Engineer: The target is a bacterial TIGR03668 family PPOX class F420-dependent oxidoreductase.

Target sequence: MDRPEALRRLSEARVGRLASADAGGIPHVVPFVFAVDGETVYWAVDQKPKRSRELKRLSNIRENPNVELVVDHYEEDWDRVWWIRAGGPARILEDGEESERAGRLLQEKYRQYRADPPGGPVVAIEIARLSWWQAAG

Starting minibinder: GKMTYEEIAAQFIARIKEKYPEVPDKDLEAILIDAVNKHDPDNDDELFSEEILDKSVAYGLRVLAQ

All structures and binding effects here are computed predictions, and experiments might show otherwise.

The first round is A9L, in the binder's first helix. What happens?

Analyst: It is predicted to improve binding, so this design becomes the incumbent, the one that later swaps build on. Neither alanine nor leucine makes steady contact with the target. Elsewhere, binder Asp42 gains a hydrogen bond to target Ser52, while binder Asp34 loses one to target Tyr113. That trade does not clearly explain the gain.

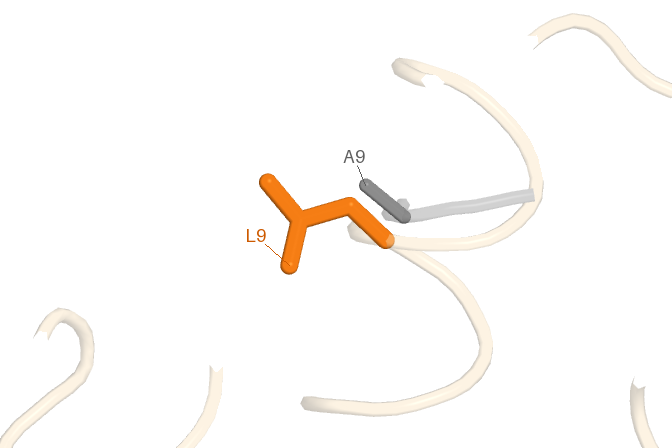
A9L is shown with the old side chain gray and the new one orange; target residues, blue in close-ups, are too distant to appear. The close-ups each come from a single predicted structure, whose polar contacts are dashed; a bond that most other predictions lack is treated as absent in the text.

Engineer: What about K26F with K38Y, both in the second helix?

Analyst: The pair is predicted to weaken binding greatly and is dropped. Binder Lys26 rests against target Arg14, and binder Lys38 forms salt bridges with target Asp46 and Asp116. The variant cannot be placed reliably on the target. Losing a positive charge between those acids is a plausible cause, but neither swap is isolated.

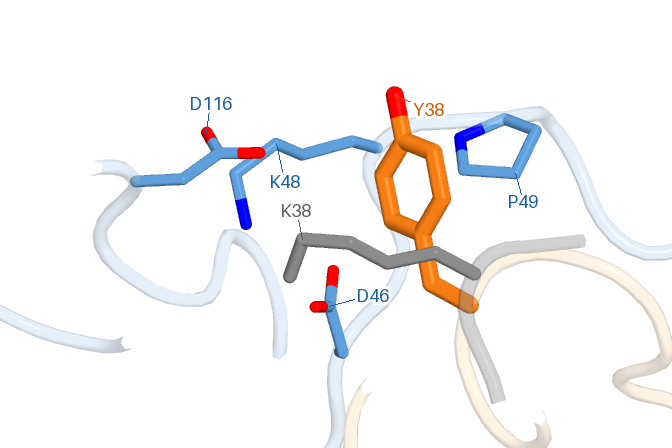
K38Y is shown with target Asp46, Lys48, Pro49 and Asp116.

Engineer: How do E29L and I33A fare in the same helix?

Analyst: They are predicted to impair binding severely, so the incumbent stays. Binder Glu29 touches target Val15 and pairs with target Arg17, while binder Ile33 covers the target's Val15, Pro31 and Phe32. No dependable pose emerges afterward. Leucine cannot form the salt bridge and alanine would cover less of that hydrophobic patch, so either could contribute.

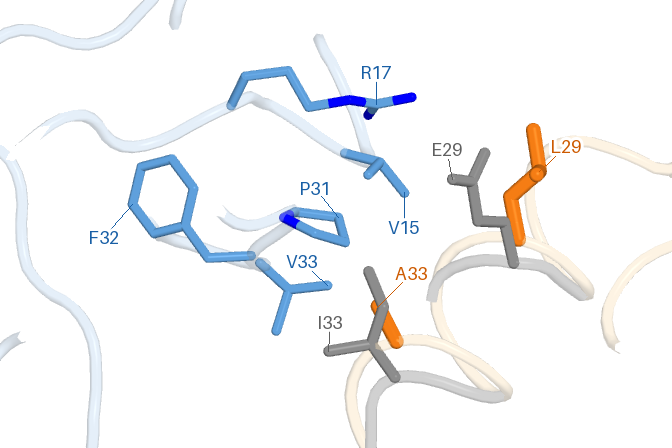
I33A and E29L are shown with target Val15, Arg17, Pro31, Phe32 and Val33.

Engineer: And V63Y, in the third helix?

Analyst: This swap alone is predicted to weaken binding sharply and is discarded. Binder Val63 sits against target Arg111 and Gln112, whereas the tyrosine variant has no trustworthy bound arrangement. The ring may be too large for the space valine occupies.

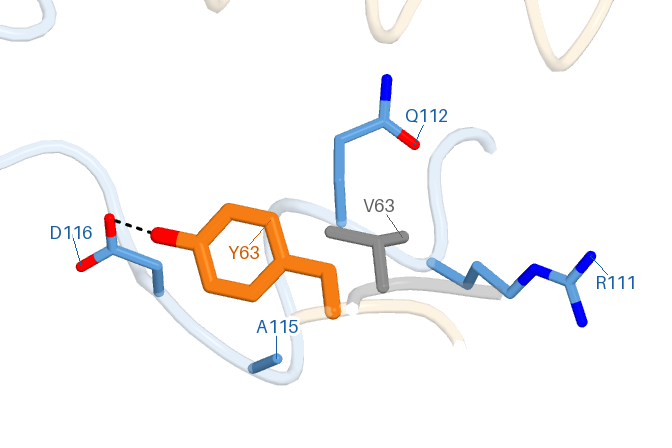
V63Y is shown with target Arg111, Gln112, Ala115 and Asp116.

Engineer: What comes of K26E with D34T, in the second helix?

Analyst: Together they are predicted to strengthen binding greatly, and both join A9L in the incumbent. Binder Glu26 lies against target Arg14 as lysine did, but now with a complementary charge. Binder Asp34 touched target Gln112 and Tyr113 while sitting near the like charge of target Asp46. Neutral threonine keeps the Gln112 contact and adds a hydrogen bond to it.

Binder Lys38 loses its salt bridge to target Asp46, but relief of repulsion at both swapped positions may outweigh that. The credit cannot be divided between them.

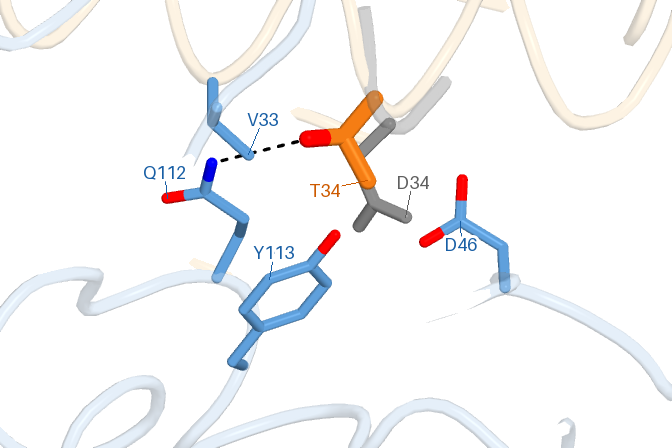
D34T is shown with target Val33, Asp46, Gln112 and Tyr113.

Engineer: What does E29I do in that helix?

Analyst: It is predicted to impair binding, so binder Glu29 stays. Both side chains touch target Val15, and the contacts do not explain the loss. Glutamate may suit the nearby target Arg17, although their earlier salt bridge is absent in this incumbent.

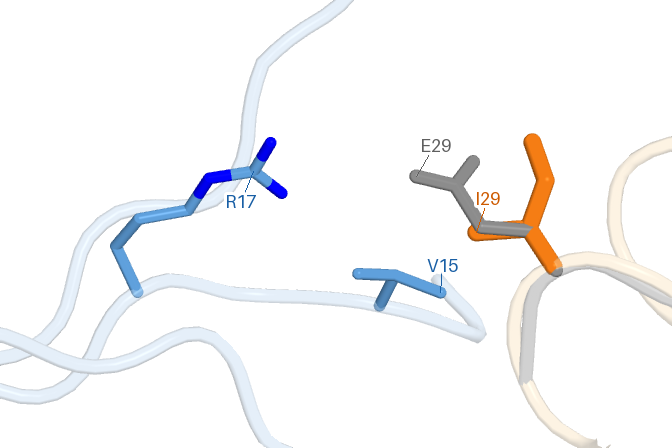
E29I is shown with target Val15 and Arg17.

Engineer: Back in the third helix, how does V63N compare?

Analyst: Predicted binding is essentially unchanged, and valine stays. In this incumbent, binder Val63 touches target Gln112 and Ala115. Asparagine keeps the Gln112 contact, and its backbone hydrogen-bonds to target Arg111. Binder Glu26 gains a hydrogen bond to the target's Arg14 backbone and binder Pro41 meets target Gln47, but binder Leu64 leaves target Arg111.

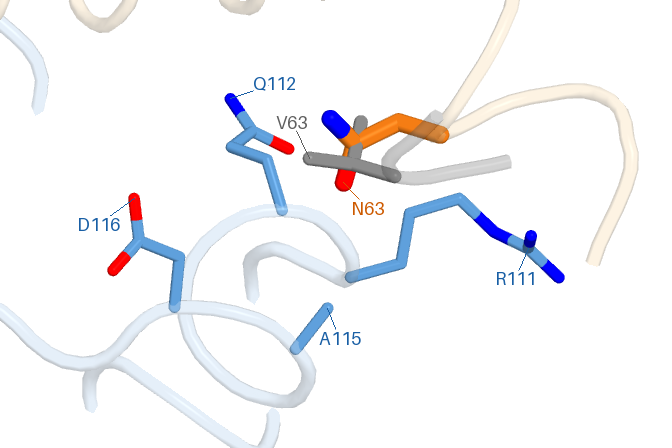
V63N is shown with target Arg111, Gln112, Ala115 and Asp116.

Engineer: And V63I at the same position?

Analyst: That is also predicted to leave binding about the same and is not kept. Isoleucine rests on target Arg111 and Gln112, and binder Glu26 again bonds to the target's Arg14 backbone. With asparagine and isoleucine tolerated but tyrosine disfavored, size seems to matter more here than polarity.

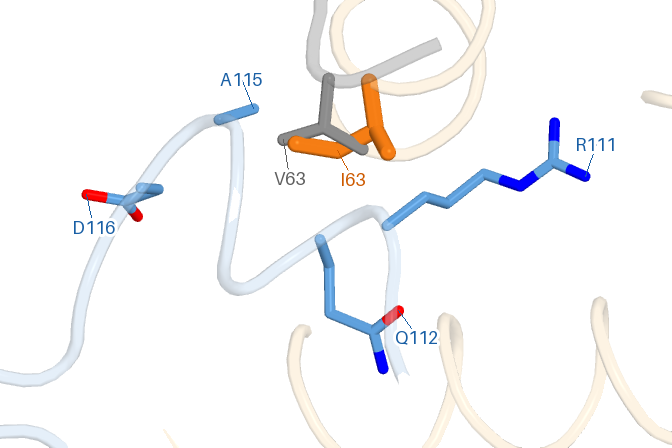
V63I is shown with target Arg111, Gln112, Ala115 and Asp116.

Engineer: The next round combines A30V and K38N in the second helix. What is the result?

Analyst: The combination is predicted to weaken binding severely and is dropped. Binder Ala30 nestles against target Tyr110, with its backbone hydrogen-bonded to target Gln112, and binder Lys38 pairs with target Asp116. The variant's placement is too uncertain to describe. Branched valine could crowd a close fit, and asparagine lacks the charge for a salt bridge, but their separate effects are unknown.

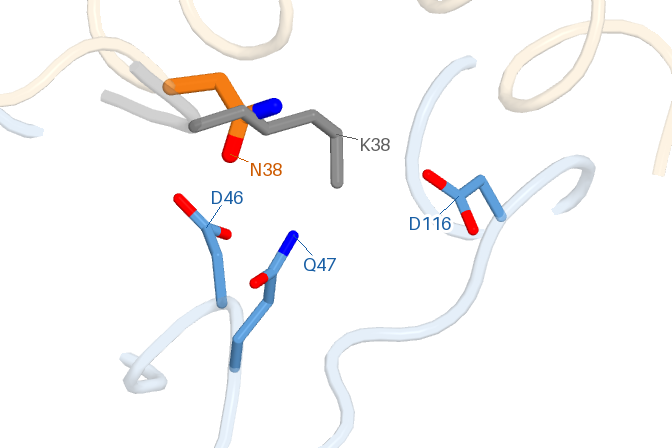
K38N is shown with target Asp46, Gln47 and Asp116, with the variant laid onto the earlier design's pose.

Engineer: What about Q66S, at the binder's C-terminus?

Analyst: It is predicted to make little difference to binding, so glutamine stays. Both residues touch target Ala115, which suggests that this contact does not need the longer side chain.

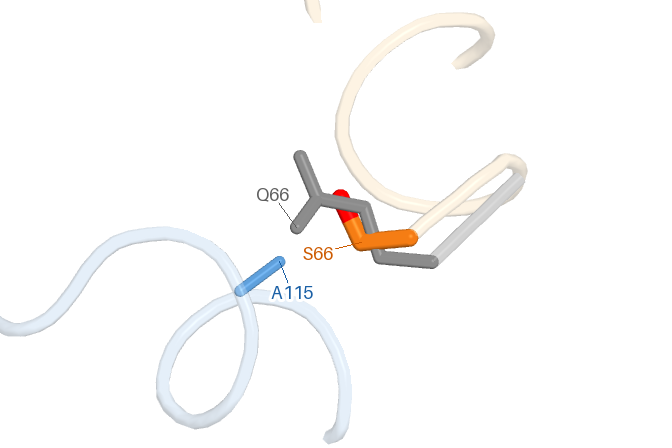
Q66S is shown with target Ala115.

Engineer: How does I33P fare in the second helix?

Analyst: It is predicted to impair binding greatly and is rejected. Binder Ile33 contacts target Val15 and Pro31, while proline reaches only Pro31. Binder Glu29 also loses touch with target Val15. Proline offers less hydrophobic reach and lacks the backbone hydrogen that a helix uses for bonding, so it may both uncover the patch and distort the helix.

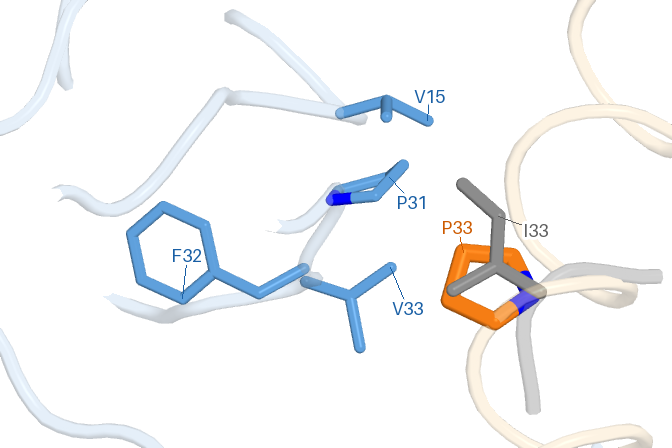
I33P is shown with target Val15, Pro31, Phe32 and Val33.

Engineer: And Y59L, in the third helix?

Analyst: The swap is predicted to weaken binding, so tyrosine remains. Binder Tyr59 leans on target Gln112, whereas leucine makes no lasting contact with the target. The longer, flat aromatic side chain probably spans a gap that leucine cannot.

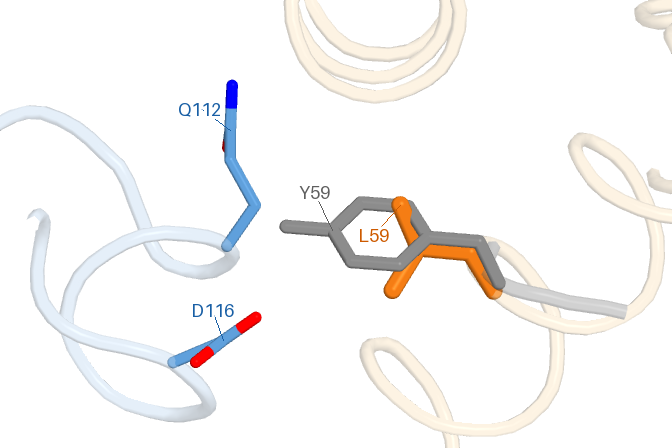
Y59L is shown with target Gln112 and Asp116.

Engineer: What does E18K do in the first helix?

Analyst: Binding is predicted to stay much the same, and the swap is not kept. Neither residue engages the target steadily, which is probably why reversing the charge matters so little.

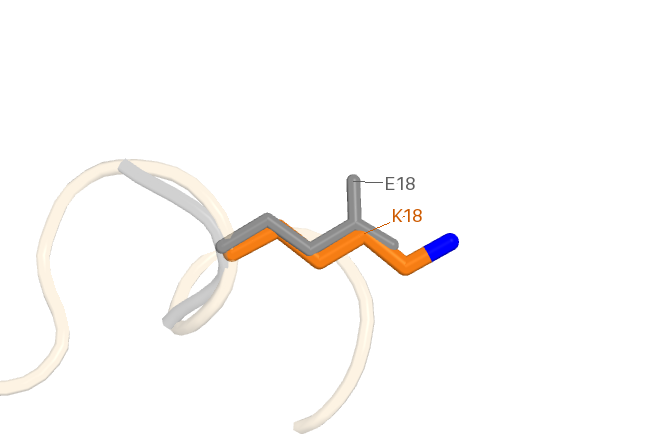
E18K is shown with no target residue near enough to draw.

Engineer: How about V23F, in the loop after that helix?

Analyst: No real change in binding is predicted, so the incumbent stands. Binder Val23 only grazes target Arg111, while phenylalanine settles against it. An aromatic ring can pair well with arginine, but the added contact brings no evident benefit here.

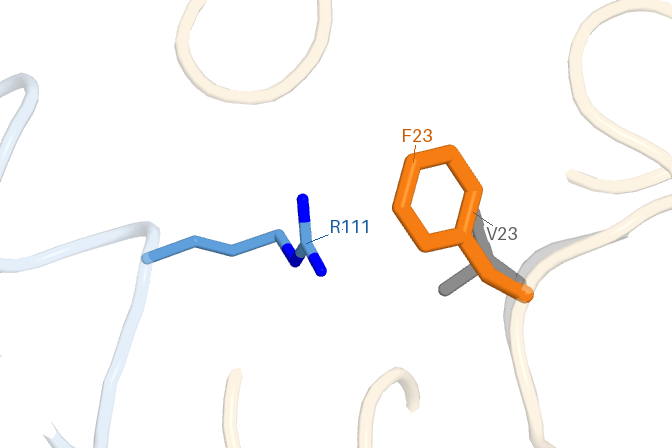
V23F is shown with target Arg111.

Engineer: What happens with D27Y in the second helix and P41L in the following loop?

Analyst: They are predicted to impair binding sharply, and neither is kept. Binder Asp27 forms a salt bridge with target Arg14. Binder Pro41 touches target Leu55, and its backbone hydrogen-bonds to target Arg57. The variant finds no reliable pose. Losing the charge pair or loosening the loop could be responsible, and this round cannot distinguish them.

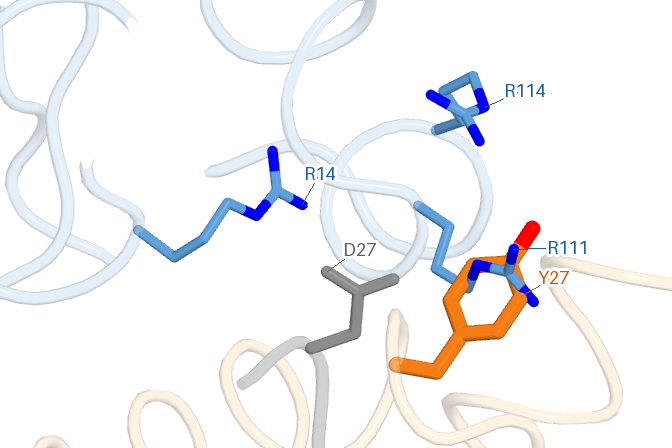
D27Y is shown with target Arg14, Arg111 and Arg114, with the variant laid onto the earlier design's pose.

Engineer: And I31A in the second helix, with N43D in that loop?

Analyst: Predicted binding holds about level, and the pair is not adopted. Binder Ile31 lies against target Arg111 and Gln112, while alanine merely brushes Gln112. Binder Asn43 touches target Val30. Aspartate instead forms a salt bridge with target Arg57, contacts target Leu55, and hydrogen-bonds to the target's Lys56 backbone and, through its own backbone, to target His28. Binder Pro41 also meets target Gln47. Gains in the loop may offset lost helix packing, though both swaps could simply be neutral.

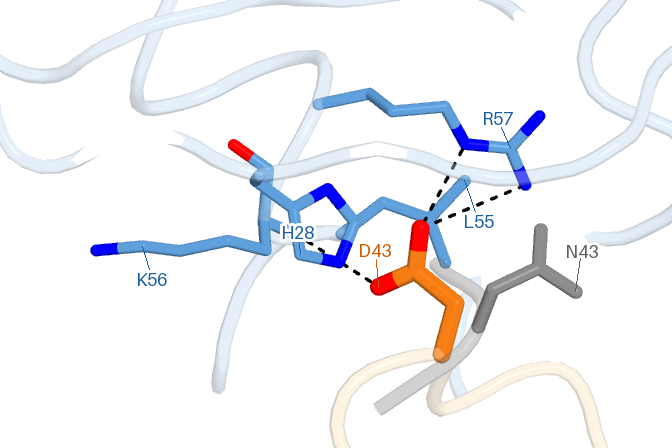
N43D is shown with target His28, Leu55, Lys56 and Arg57, with the old binder laid onto the new pose.

Engineer: How do T34S and H39F fare in the second helix?

Analyst: They are predicted to leave binding roughly as it is and are not carried forward. Like threonine, binder Ser34 touches and hydrogen-bonds to target Gln112, and it also contacts target Tyr113. Neither residue at binder position 39 has a steady target partner. Binder Glu26 gains a hydrogen bond to the target's Arg14 backbone. Either small hydroxyl side chain seems to suit position 34.

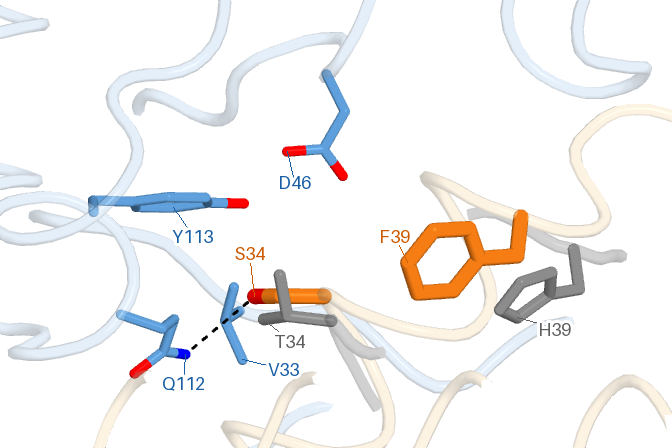
T34S and H39F are shown with target Val33, Asp46, Gln112 and Tyr113.

Engineer: What about E29Q in that helix, with P41K in the loop?

Analyst: This pair is predicted to weaken binding and is dropped. Binder Gln29 keeps glutamate's contact with target Val15. Binder Lys41 gives up proline's contacts with target Leu55 and Arg57 and only skims target Gln47, Ser52 and Arg53, while binder Asp27 gains packing against target Arg14. Both swaps make the binder more positive near target arginines, which may hurt, as may the lost loop contacts.

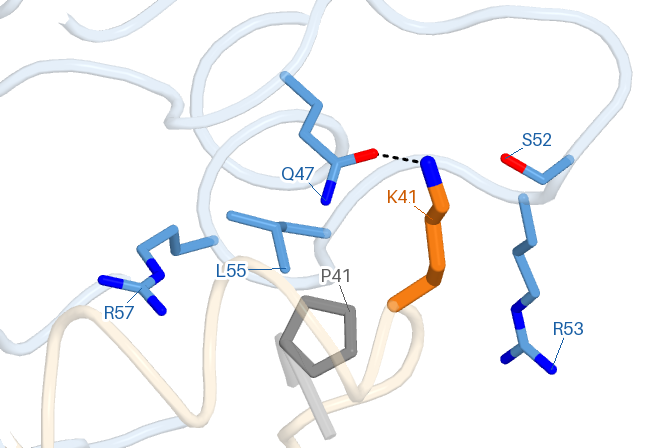
P41K is shown with target Gln47, Ser52, Arg53, Leu55 and Arg57.

Engineer: What comes of Q11K in the first helix, with E46G in the loop before the third?

Analyst: The two are predicted to improve binding, and both enter the incumbent. Neither position contacts the target steadily before or after. Elsewhere, binder Pro41 meets target Gln47, and binder Asp42 settles against target Lys50 and hydrogen-bonds to its backbone. Flexible glycine might let the loop shift, but neither swap can be credited alone.

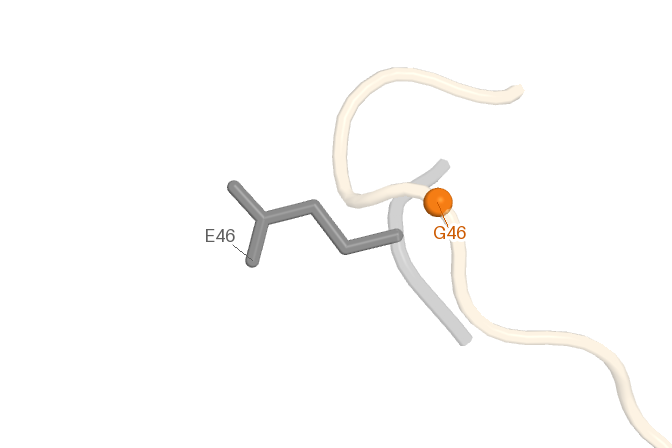
E46G is shown with the old binder laid onto the new pose and no target residue near enough to draw.

Engineer: Which design is best overall?

Analyst: The one carrying A9L, Q11K, K26E, D34T and E46G. Together these are predicted to strengthen binding greatly over the start, and the interface is modelled with confidence.

Final sequence: GKMTYEEILAKFIARIKEKYPEVPDEDLEAILITAVNKHDPDNDDGLFSEEILDKSVAYGLRVLAQ

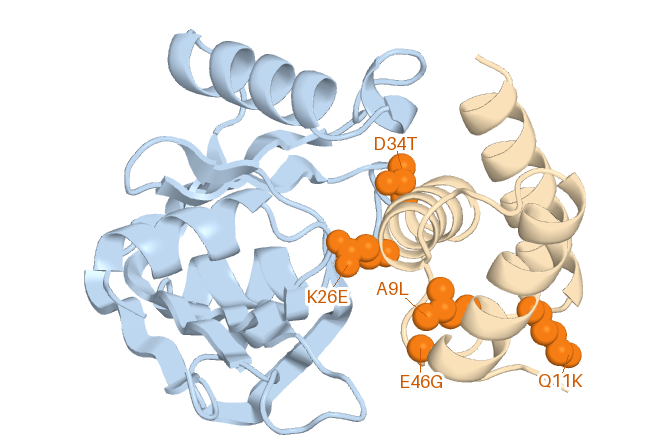
The whole final complex is shown with the target pale blue, the binder pale orange and the side chains that differ from the start as orange spheres.

Engineer: What does this target want from a binder?

Analyst: The predictions favor an interface carried by the binder's second helix, with a hydrophobic center and matched charges around it. Binder Ile33 covers target Val15, Pro31, Phe32 and Val33, and the small binder Ala30 fits against target Tyr110. The binder's acidic Glu26, Asp27 and Glu29 face target Arg14 and Arg17, while its positive Lys38 meets target Asp46 and Asp116. At binder position 34, a small neutral hydroxyl side chain bonds to target Gln112 without repelling target Asp46. Several of these preferences rest on paired swaps and are less certain.

In the third helix, the predictions favor binder Tyr59 against target Gln112 and a modestly sized residue at binder position 63. They also favor keeping binder Pro41, along with Leu9 and the Lys11 and Gly46 pair, whose apparent benefits are indirect. They disfavor proline at binder position 33, leucine at 59, tyrosine at 63 and loss of the acid at 29, as well as the combinations that remove the charge at 27 or 38.